The starting design was an 89-residue helical minibinder set against an NADH:ubiquinone oxidoreductase-like 20kDa subunit domain-containing protein from Bacteria candidate phyla.

Target sequence, possibly a single domain of that protein: MLYDKVNLRYIIFGSGCCIDTFFSLDSEYYRSEKIILERTESYEEADIIILYGCFSQSSFQFIEDEIFKKSKKKIYVGNFTFLDESMKDEIVKNVDRLILGCPVDCKSLIEFLEGEFYDRE

Starting binder sequence: PSLKEALQEIREKVEETKEELSPETRKRVEELIEAIAEAETPEEKREKLYQIIGVISRELAENDNISFENFQRYIFLMYKIYKEIEKMQ

A model of the two together, with the target as the first chain:
Amino acid sequence: MLYDKVNLRYIIFGSGCCIDTFFSLDSEYYRSEKIILERTESYEEADIIILYGCFSQSSFQFIEDEIFKKSKKKIYVGNFTFLDESMKDEIVKNVDRLILGCPVDCKSLIEFLEGEFYDRE
Amino acid sequence: PSLKEALQEIREKVEETKEELSPETRKRVEELIEAIAEAETPEEKREKLYQIIGVISRELAENDNISFENFQRYIFLMYKIYKEIEKMQ
């Protein structure tokens, strides 16, 4: 494991300012010695589900009905001030990690993923 | 992967989802696409492309009528636009 990178597929649900920061997550600039990130459009194929920023009501209903029930690693990224209280409550109950901030540092996200998927015993 | 193809995909999706989108967002996205065709410099094109991403992202955050399928498709289309912006830098 120490000499082989871990391949991880990720998907992003959400919207808001700075979402373009996450569109660069698979770029060479964020290349890791420990993990390889590949974007997918299929939440069923993803290893990591990133919930970013804000959601429409219909999209959040889907997240509650389908995404929160998945055992996959779920991470909320962004600033809670854009969410109503019921969405905040459901996110806190159902995600594995909150990375709060504006702007969000993709390097910090990469480091978290390295700890969760590569650096584990 | 060309900018023209990505913009055409956005134009088509906006028309397909016109009943879900606010009229203001539809109009602004169409205006921005036309402005990109008329832009004289890569910097001007890049600025307008970022504005498309911003307009769509705000619509996705504020509009409760957008279905999950269309929400996801717009996120992917914004990603494609962003990758074209990267090529201009």

All structures and effects described here came from computational prediction, and none was confirmed by experiment.

The binder faced the target with its third and fourth helices and the loop between them. Its S57, A61, D64 and I66 were hydrogen-bonded to target G16, S15, Q57 and S58, respectively. Along the fourth helix, binder F68, F71, Q72 and I75 covered the target strand bearing F13 and G14, along with nearby S59 and F62, while binder F76 lay against target E41. Farther on, binder M78, Y79 and Y82 gathered around target F23, and binder K83 formed a salt bridge with target D26. This design was the first template, the best design so far on which each variant was built.

The variant F71V+F76M+Y79K gave a predicted loss. In the template, binder F71 had rested on target G14 and S59, F76 on E41, and Y79 on F23 and R39 with a hydrogen bond to D26. The variant could not be placed reliably. Removing three aromatic rings may have cost too much contact surface, but no single substitution could be blamed.

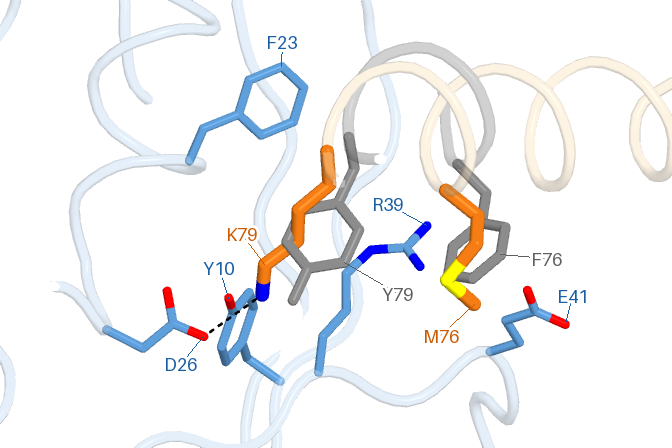
Binder Y79K and F76M near target F23, D26, R39 and E41, with old side chains in gray, new ones in orange and target residues in blue. Dashes in these pictures mark polar contacts in a single prediction; the discussion ignores those that don't recur across predictions.

K13L+I75T+M78L also brought a predicted loss. Binder K13, on the first helix, had no consistent contact with the target, whereas I75 had covered target F13 and G14, and M78 had leaned on F23. No dependable pose emerged. The fourth-helix substitutions were the likelier causes, since both altered nonpolar contacts.

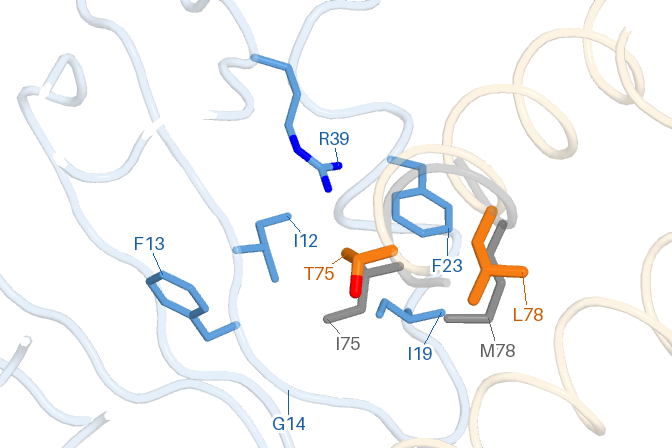
Binder I75T and M78L with target F13, G14, I19 and F23.

I53L alone produced a predicted loss. Binder I53, on the third helix, had only grazed target I19, yet moving its branch point left the complex without a well-defined arrangement. So faint a contact did not explain the result.

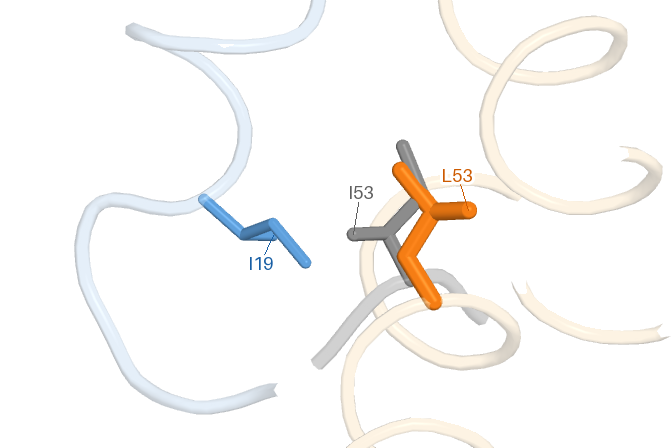
Binder I53L beside target I19.

M78Q left predicted binding about the same. Glutamine lay against target F23 as methionine had, although binder S57 lost its hydrogen bond to the backbone of target G16. A polar side chain of similar length could evidently supply this contact. The template kept its methionine.

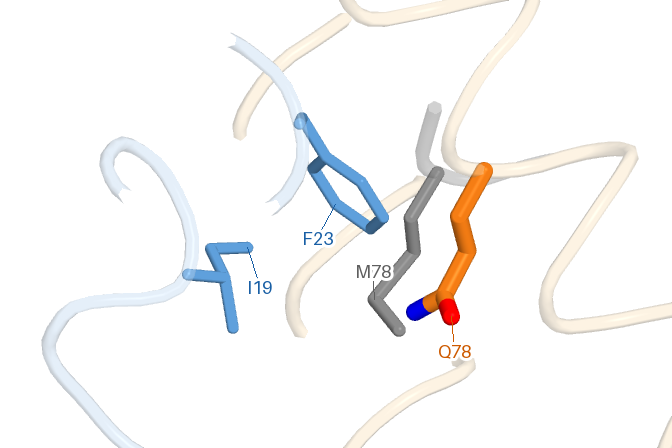
Binder M78Q with target I19 and F23.

F76N yielded a predicted gain. The phenylalanine had pressed a nonpolar ring against target E41. Asparagine kept contact with that residue and added a hydrogen bond to target R39. A small amide, able both to donate and to accept hydrogen bonds, probably suited this charged patch better. The variant became the template.

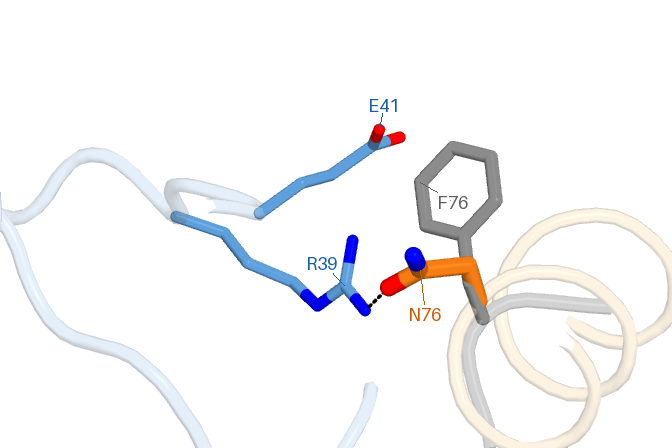
Binder F76N with target R39 and E41.

With Y50F+L60Y+M78L came a large predicted loss. Binder Y50 had rested on target D20, L60 had brushed S15 and S56, and M78 had met F23. The model found no reliable placement. A bulky tyrosine at 60 might have crowded the neighboring backbone contacts, though M78L, now present in two losing variants, was also suspect.

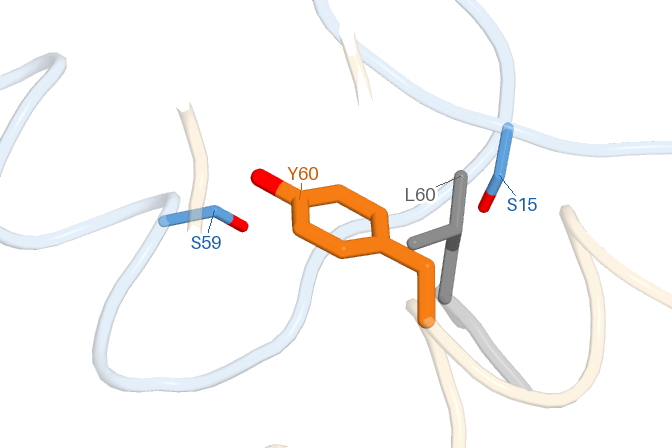
Binder L60Y near target S15 and S59.

Q72E+I75W+E86Y led to a large predicted loss. In the template, binder Q72 touched target F13, I75 lay on F13 and F23, and E86 skimmed S24 and S27. The variant's pose was too uncertain to read. Tryptophan may have been too large for the space at 75, and glutamate at 72 may have been repelled by target E41, but neither was tested alone.

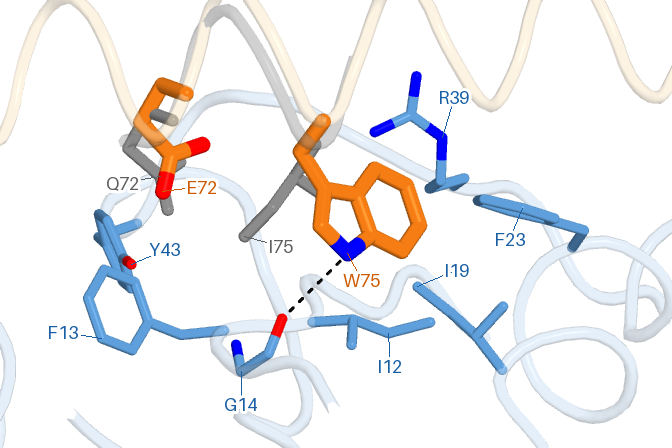
Binder I75W and Q72E with target F13, G14, F23, R39 and Y43.

A large predicted loss followed S57T+A61T+Y79R. Binder S57 and A61 had been hydrogen-bonded to target G16 and S15, while Y79 had joined target F23, R39 and D26. Again the binder had no dependable position. Branched threonines could have hindered the close approach of the third helix, and arginine at 79 would have traded a ring for a positive charge near target R39.

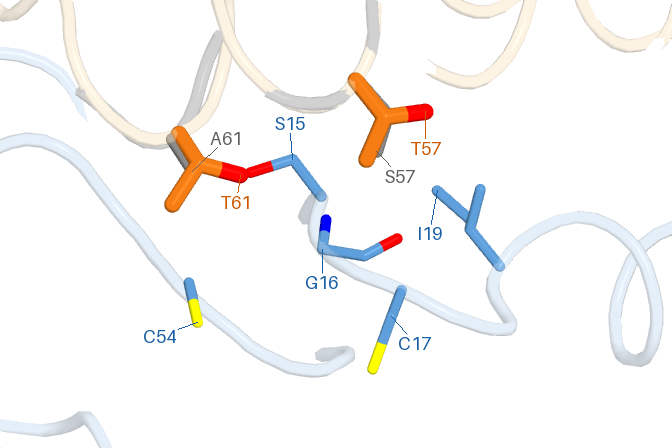
Binder A61T and S57T near target S15, G16 and C54, with the variant laid onto the template's pose.

F68S+I75Q+N76K resulted in a predicted loss. Binder F68 had contacted target F13, S59 and F62, of which serine retained only F62. Glutamine at 75 exchanged packing on target F13 and F23 for a hydrogen bond to the G14 backbone, and lysine at 76 stayed against E41 but lacked the bond to R39. The third helix picked up contacts with target S15, G16 and C54, which apparently did not make up for the uncovering of F13.

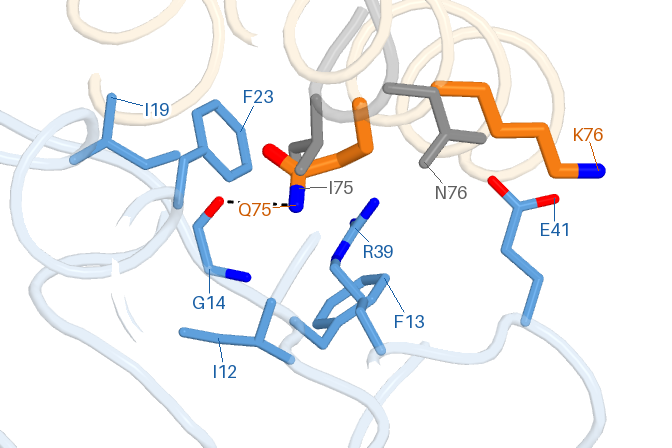
Binder I75Q and N76K with target F13, G14, F23, R39 and E41.

D64E+F71V+Q72R delivered a large predicted gain. In the binder's loop, the longer glutamate preserved aspartate's hydrogen bonds to the backbone of target Q57 and S58, while also reaching S56 and bonding to the S58 side chain. Valine at 71 touched target F13, where phenylalanine had lain on G14 and S59. Arginine at 72 left F13 to lie against target Y43 and bond to the E41 backbone.

Neighboring contacts shifted too. Binder A61 formed a backbone-to-backbone hydrogen bond with target S56, F68 exchanged S59 for Y43, and N76 added a bond to E41. The interface seemed to have settled into a closer fit, though the credit could not be divided. F71V had earlier been part of a loss, showing how little a combined result says about each member. All three substitutions entered the template.

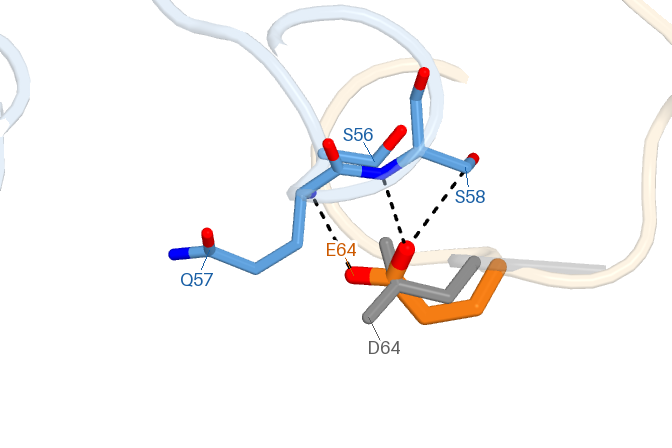
Binder D64E with target S56, Q57 and S58.

F68W caused a large predicted loss. Phenylalanine had sat among target F13, Y43 and F62, and tryptophan kept F13 and F62 but missed Y43. Binder I75 also shifted from target G14 toward F23, and Y79 lost its packing against D26. The larger ring probably fitted this aromatic cluster poorly and displaced the helix.

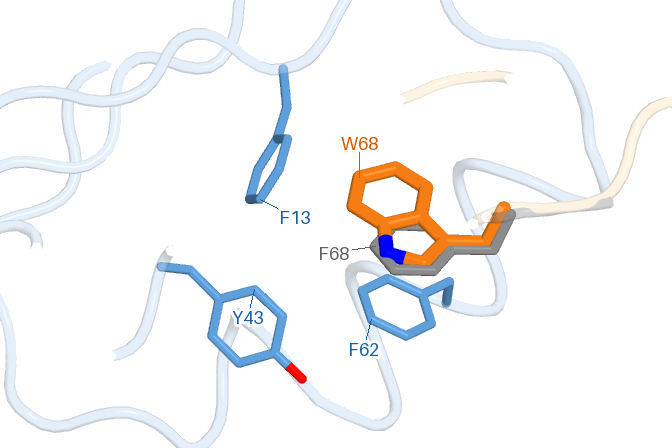
Binder F68W among target F13, Y43 and F62.

For E64M+R72S+Y82N the result was a large predicted loss. Methionine could not reproduce the side-chain hydrogen bonds of binder E64 at target Q57 and S58. Serine lacked the reach of R72 toward target E41 and Y43, and asparagine offered less surface than Y82 had spread over D20, F23 and S24. With no trustworthy pose, these remained inferences from the template.

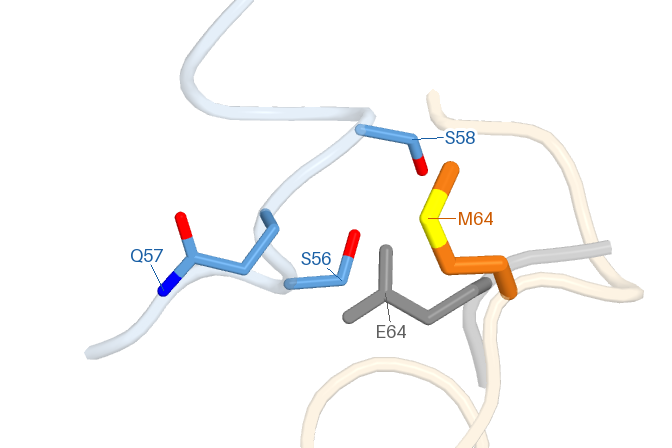
Binder E64M near target S56, Q57 and S58, with the variant laid onto the template's pose.

Y50I made no appreciable difference to predicted binding. The binder's tyrosine had rested against target D20, which isoleucine scarcely reached, so this contact appeared to contribute little. The template was unchanged.

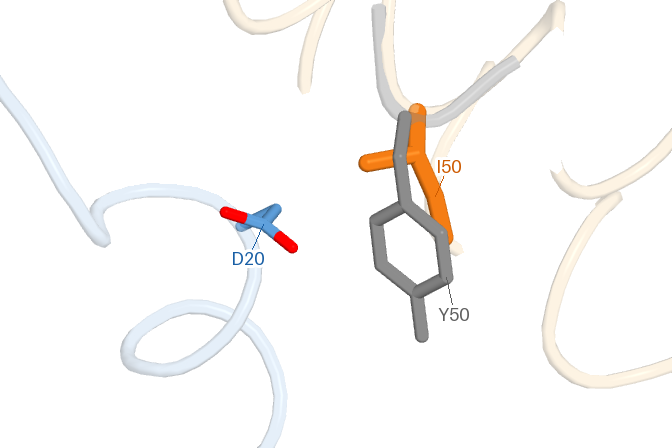
Binder Y50I beside target D20.

I75T, this time on its own, gave a large predicted loss. Isoleucine had covered target F13 and G14, whereas the smaller, more polar threonine touched F23 instead. Binder V71 came away from target F13 and F68 from Y43, despite new third-helix contacts with S15 and C54. This suggested that isoleucine helped seat the whole fourth helix on the target's strand.

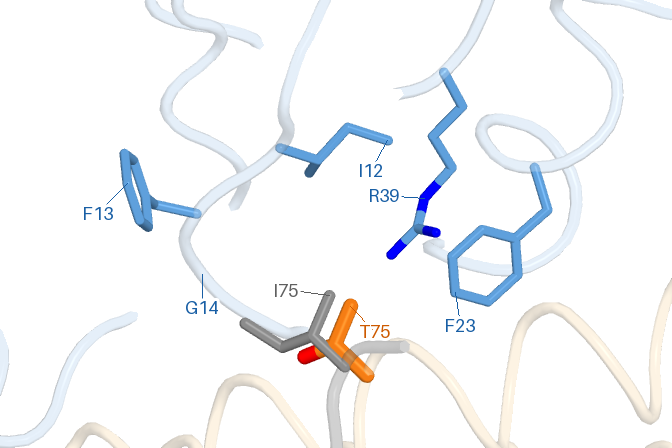
Binder I75T with target F13, G14 and F23.

I75L likewise incurred a large predicted loss. Leucine still met target F13 but no longer G14. Binder A61 lost its hydrogen bond to target S15, and the packing of I53 on D20 and Y79 on D26 disappeared. Because leucine matches isoleucine in size and nonpolar character, the shape of the side chain seemed to matter as well.

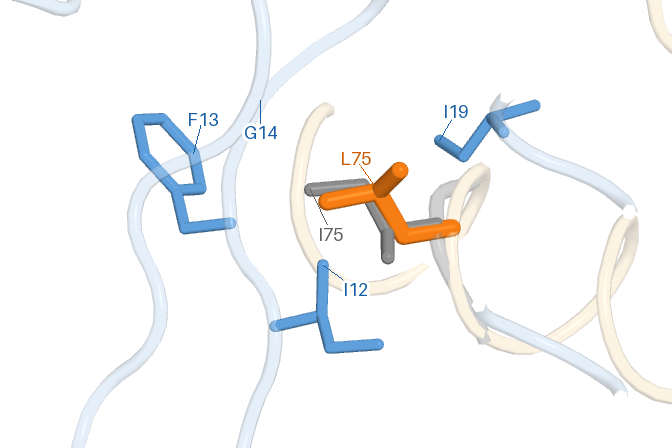
Binder I75L with target F13, G14 and I19.

E64K+I75V+Y82H ended in a large predicted loss. Lysine at 64 made only glancing contact with target S56, Q57 and S58, giving up the glutamate's hydrogen bonds. Valine at 75, like threonine, touched target F23 instead of F13 and G14. Histidine at 82 stayed on target D20 and F23 and bonded to S24, making it the least obvious culprit. Binder I66 gained bonds to target S56 and S59, but A61 lost its backbone pairing with S56.

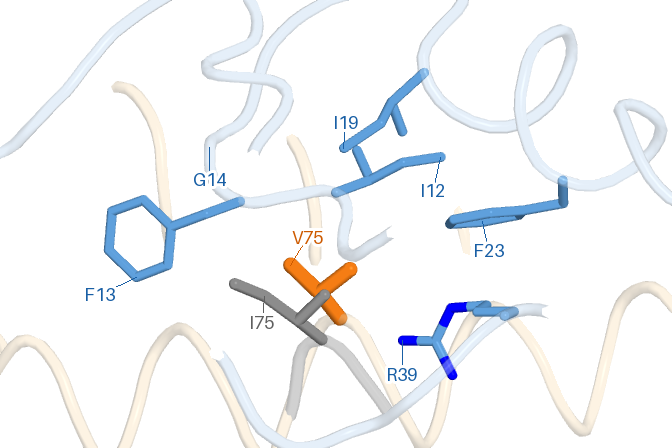
Binder I75V with target F13, G14 and F23.

A61E+I75N+Y82K registered a large predicted loss. Glutamate at 61 lay against target C54, without the backbone bonds that alanine had made to S15 and S56. Asparagine at 75 bonded to the target G14 backbone but left F13, as did binder V71. Lysine at 82 remained on target F23 and formed a salt bridge with D20. As with the variant containing I75Q, new polar contacts apparently failed to offset lost packing.

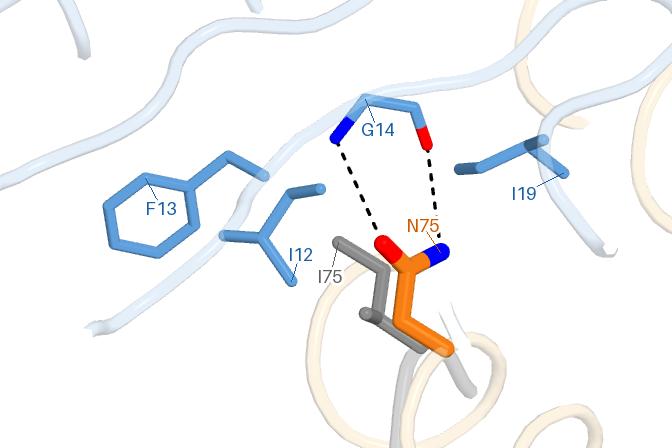
Binder I75N with target F13, G14 and I19.

E64Q produced a large predicted loss. Glutamine retained contact with target S56 and a hydrogen bond to the Q57 backbone, but the bonds to S58 were gone, as was the pairing of binder A61 with S56. The two side chains are almost the same size, so the carboxylate itself was probably needed. It can accept hydrogen bonds through both oxygens at the start of the target's helix, where a negative charge is generally welcome.

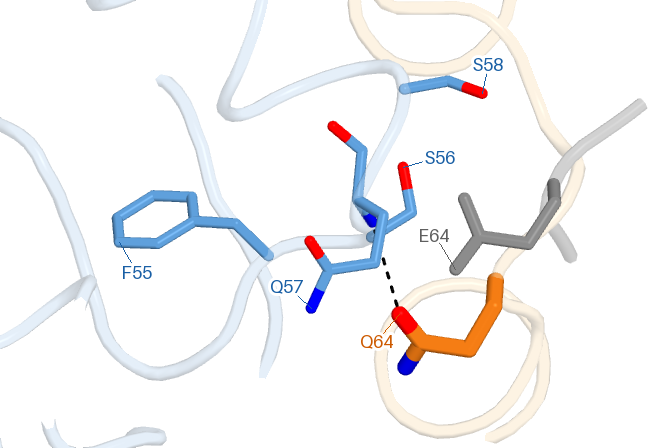
Binder E64Q with target S56, Q57 and S58.

The best design overall carried D64E+F71V+Q72R+F76N. It showed a large predicted gain over the starting design, and its interface was modelled with confidence.

Final binder sequence: PSLKEALQEIREKVEETKEELSPETRKRVEELIEAIAEAETPEEKREKLYQIIGVISRELAENENISFENVRRYINLMYKIYKEIEKMQ

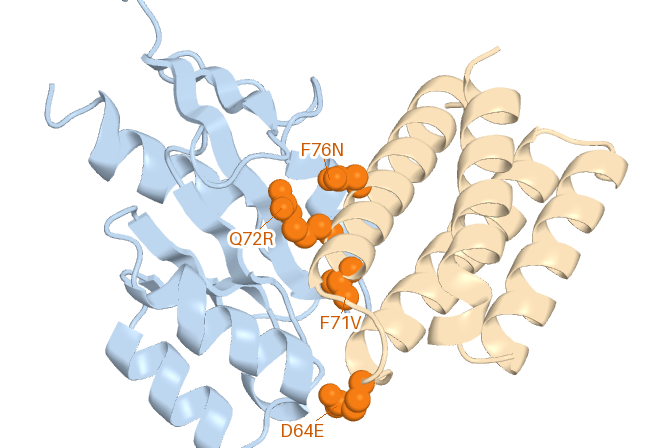
The final complex, with the target in pale blue, the binder in pale orange and the side chains that differ from the start as orange spheres.

Taken together, the predictions favored a closely fitted nonpolar center flanked by specific hydrogen bonds. The clearest requirements on the binder were isoleucine at 75 over target F13 and G14, phenylalanine at 68 among target F13, Y43 and F62, and glutamate at 64 against target S56, Q57 and S58. A small amide at binder 76 was preferred to phenylalanine beside target R39 and E41. Valine at 71 and arginine at 72 were supported as a set with E64.

The predictions also favored keeping binder I53 and, on the weaker evidence of combined substitutions, small residues at 57 and 61 and tyrosines at 79 and 82 around target F23. Binder positions 50 and 78 tolerated isoleucine and glutamine, respectively. The changes to avoid were a larger ring at 68, loss of the negative charge at 64, and a polar or differently shaped side chain at 75, where even an isomer of isoleucine brought a large predicted loss.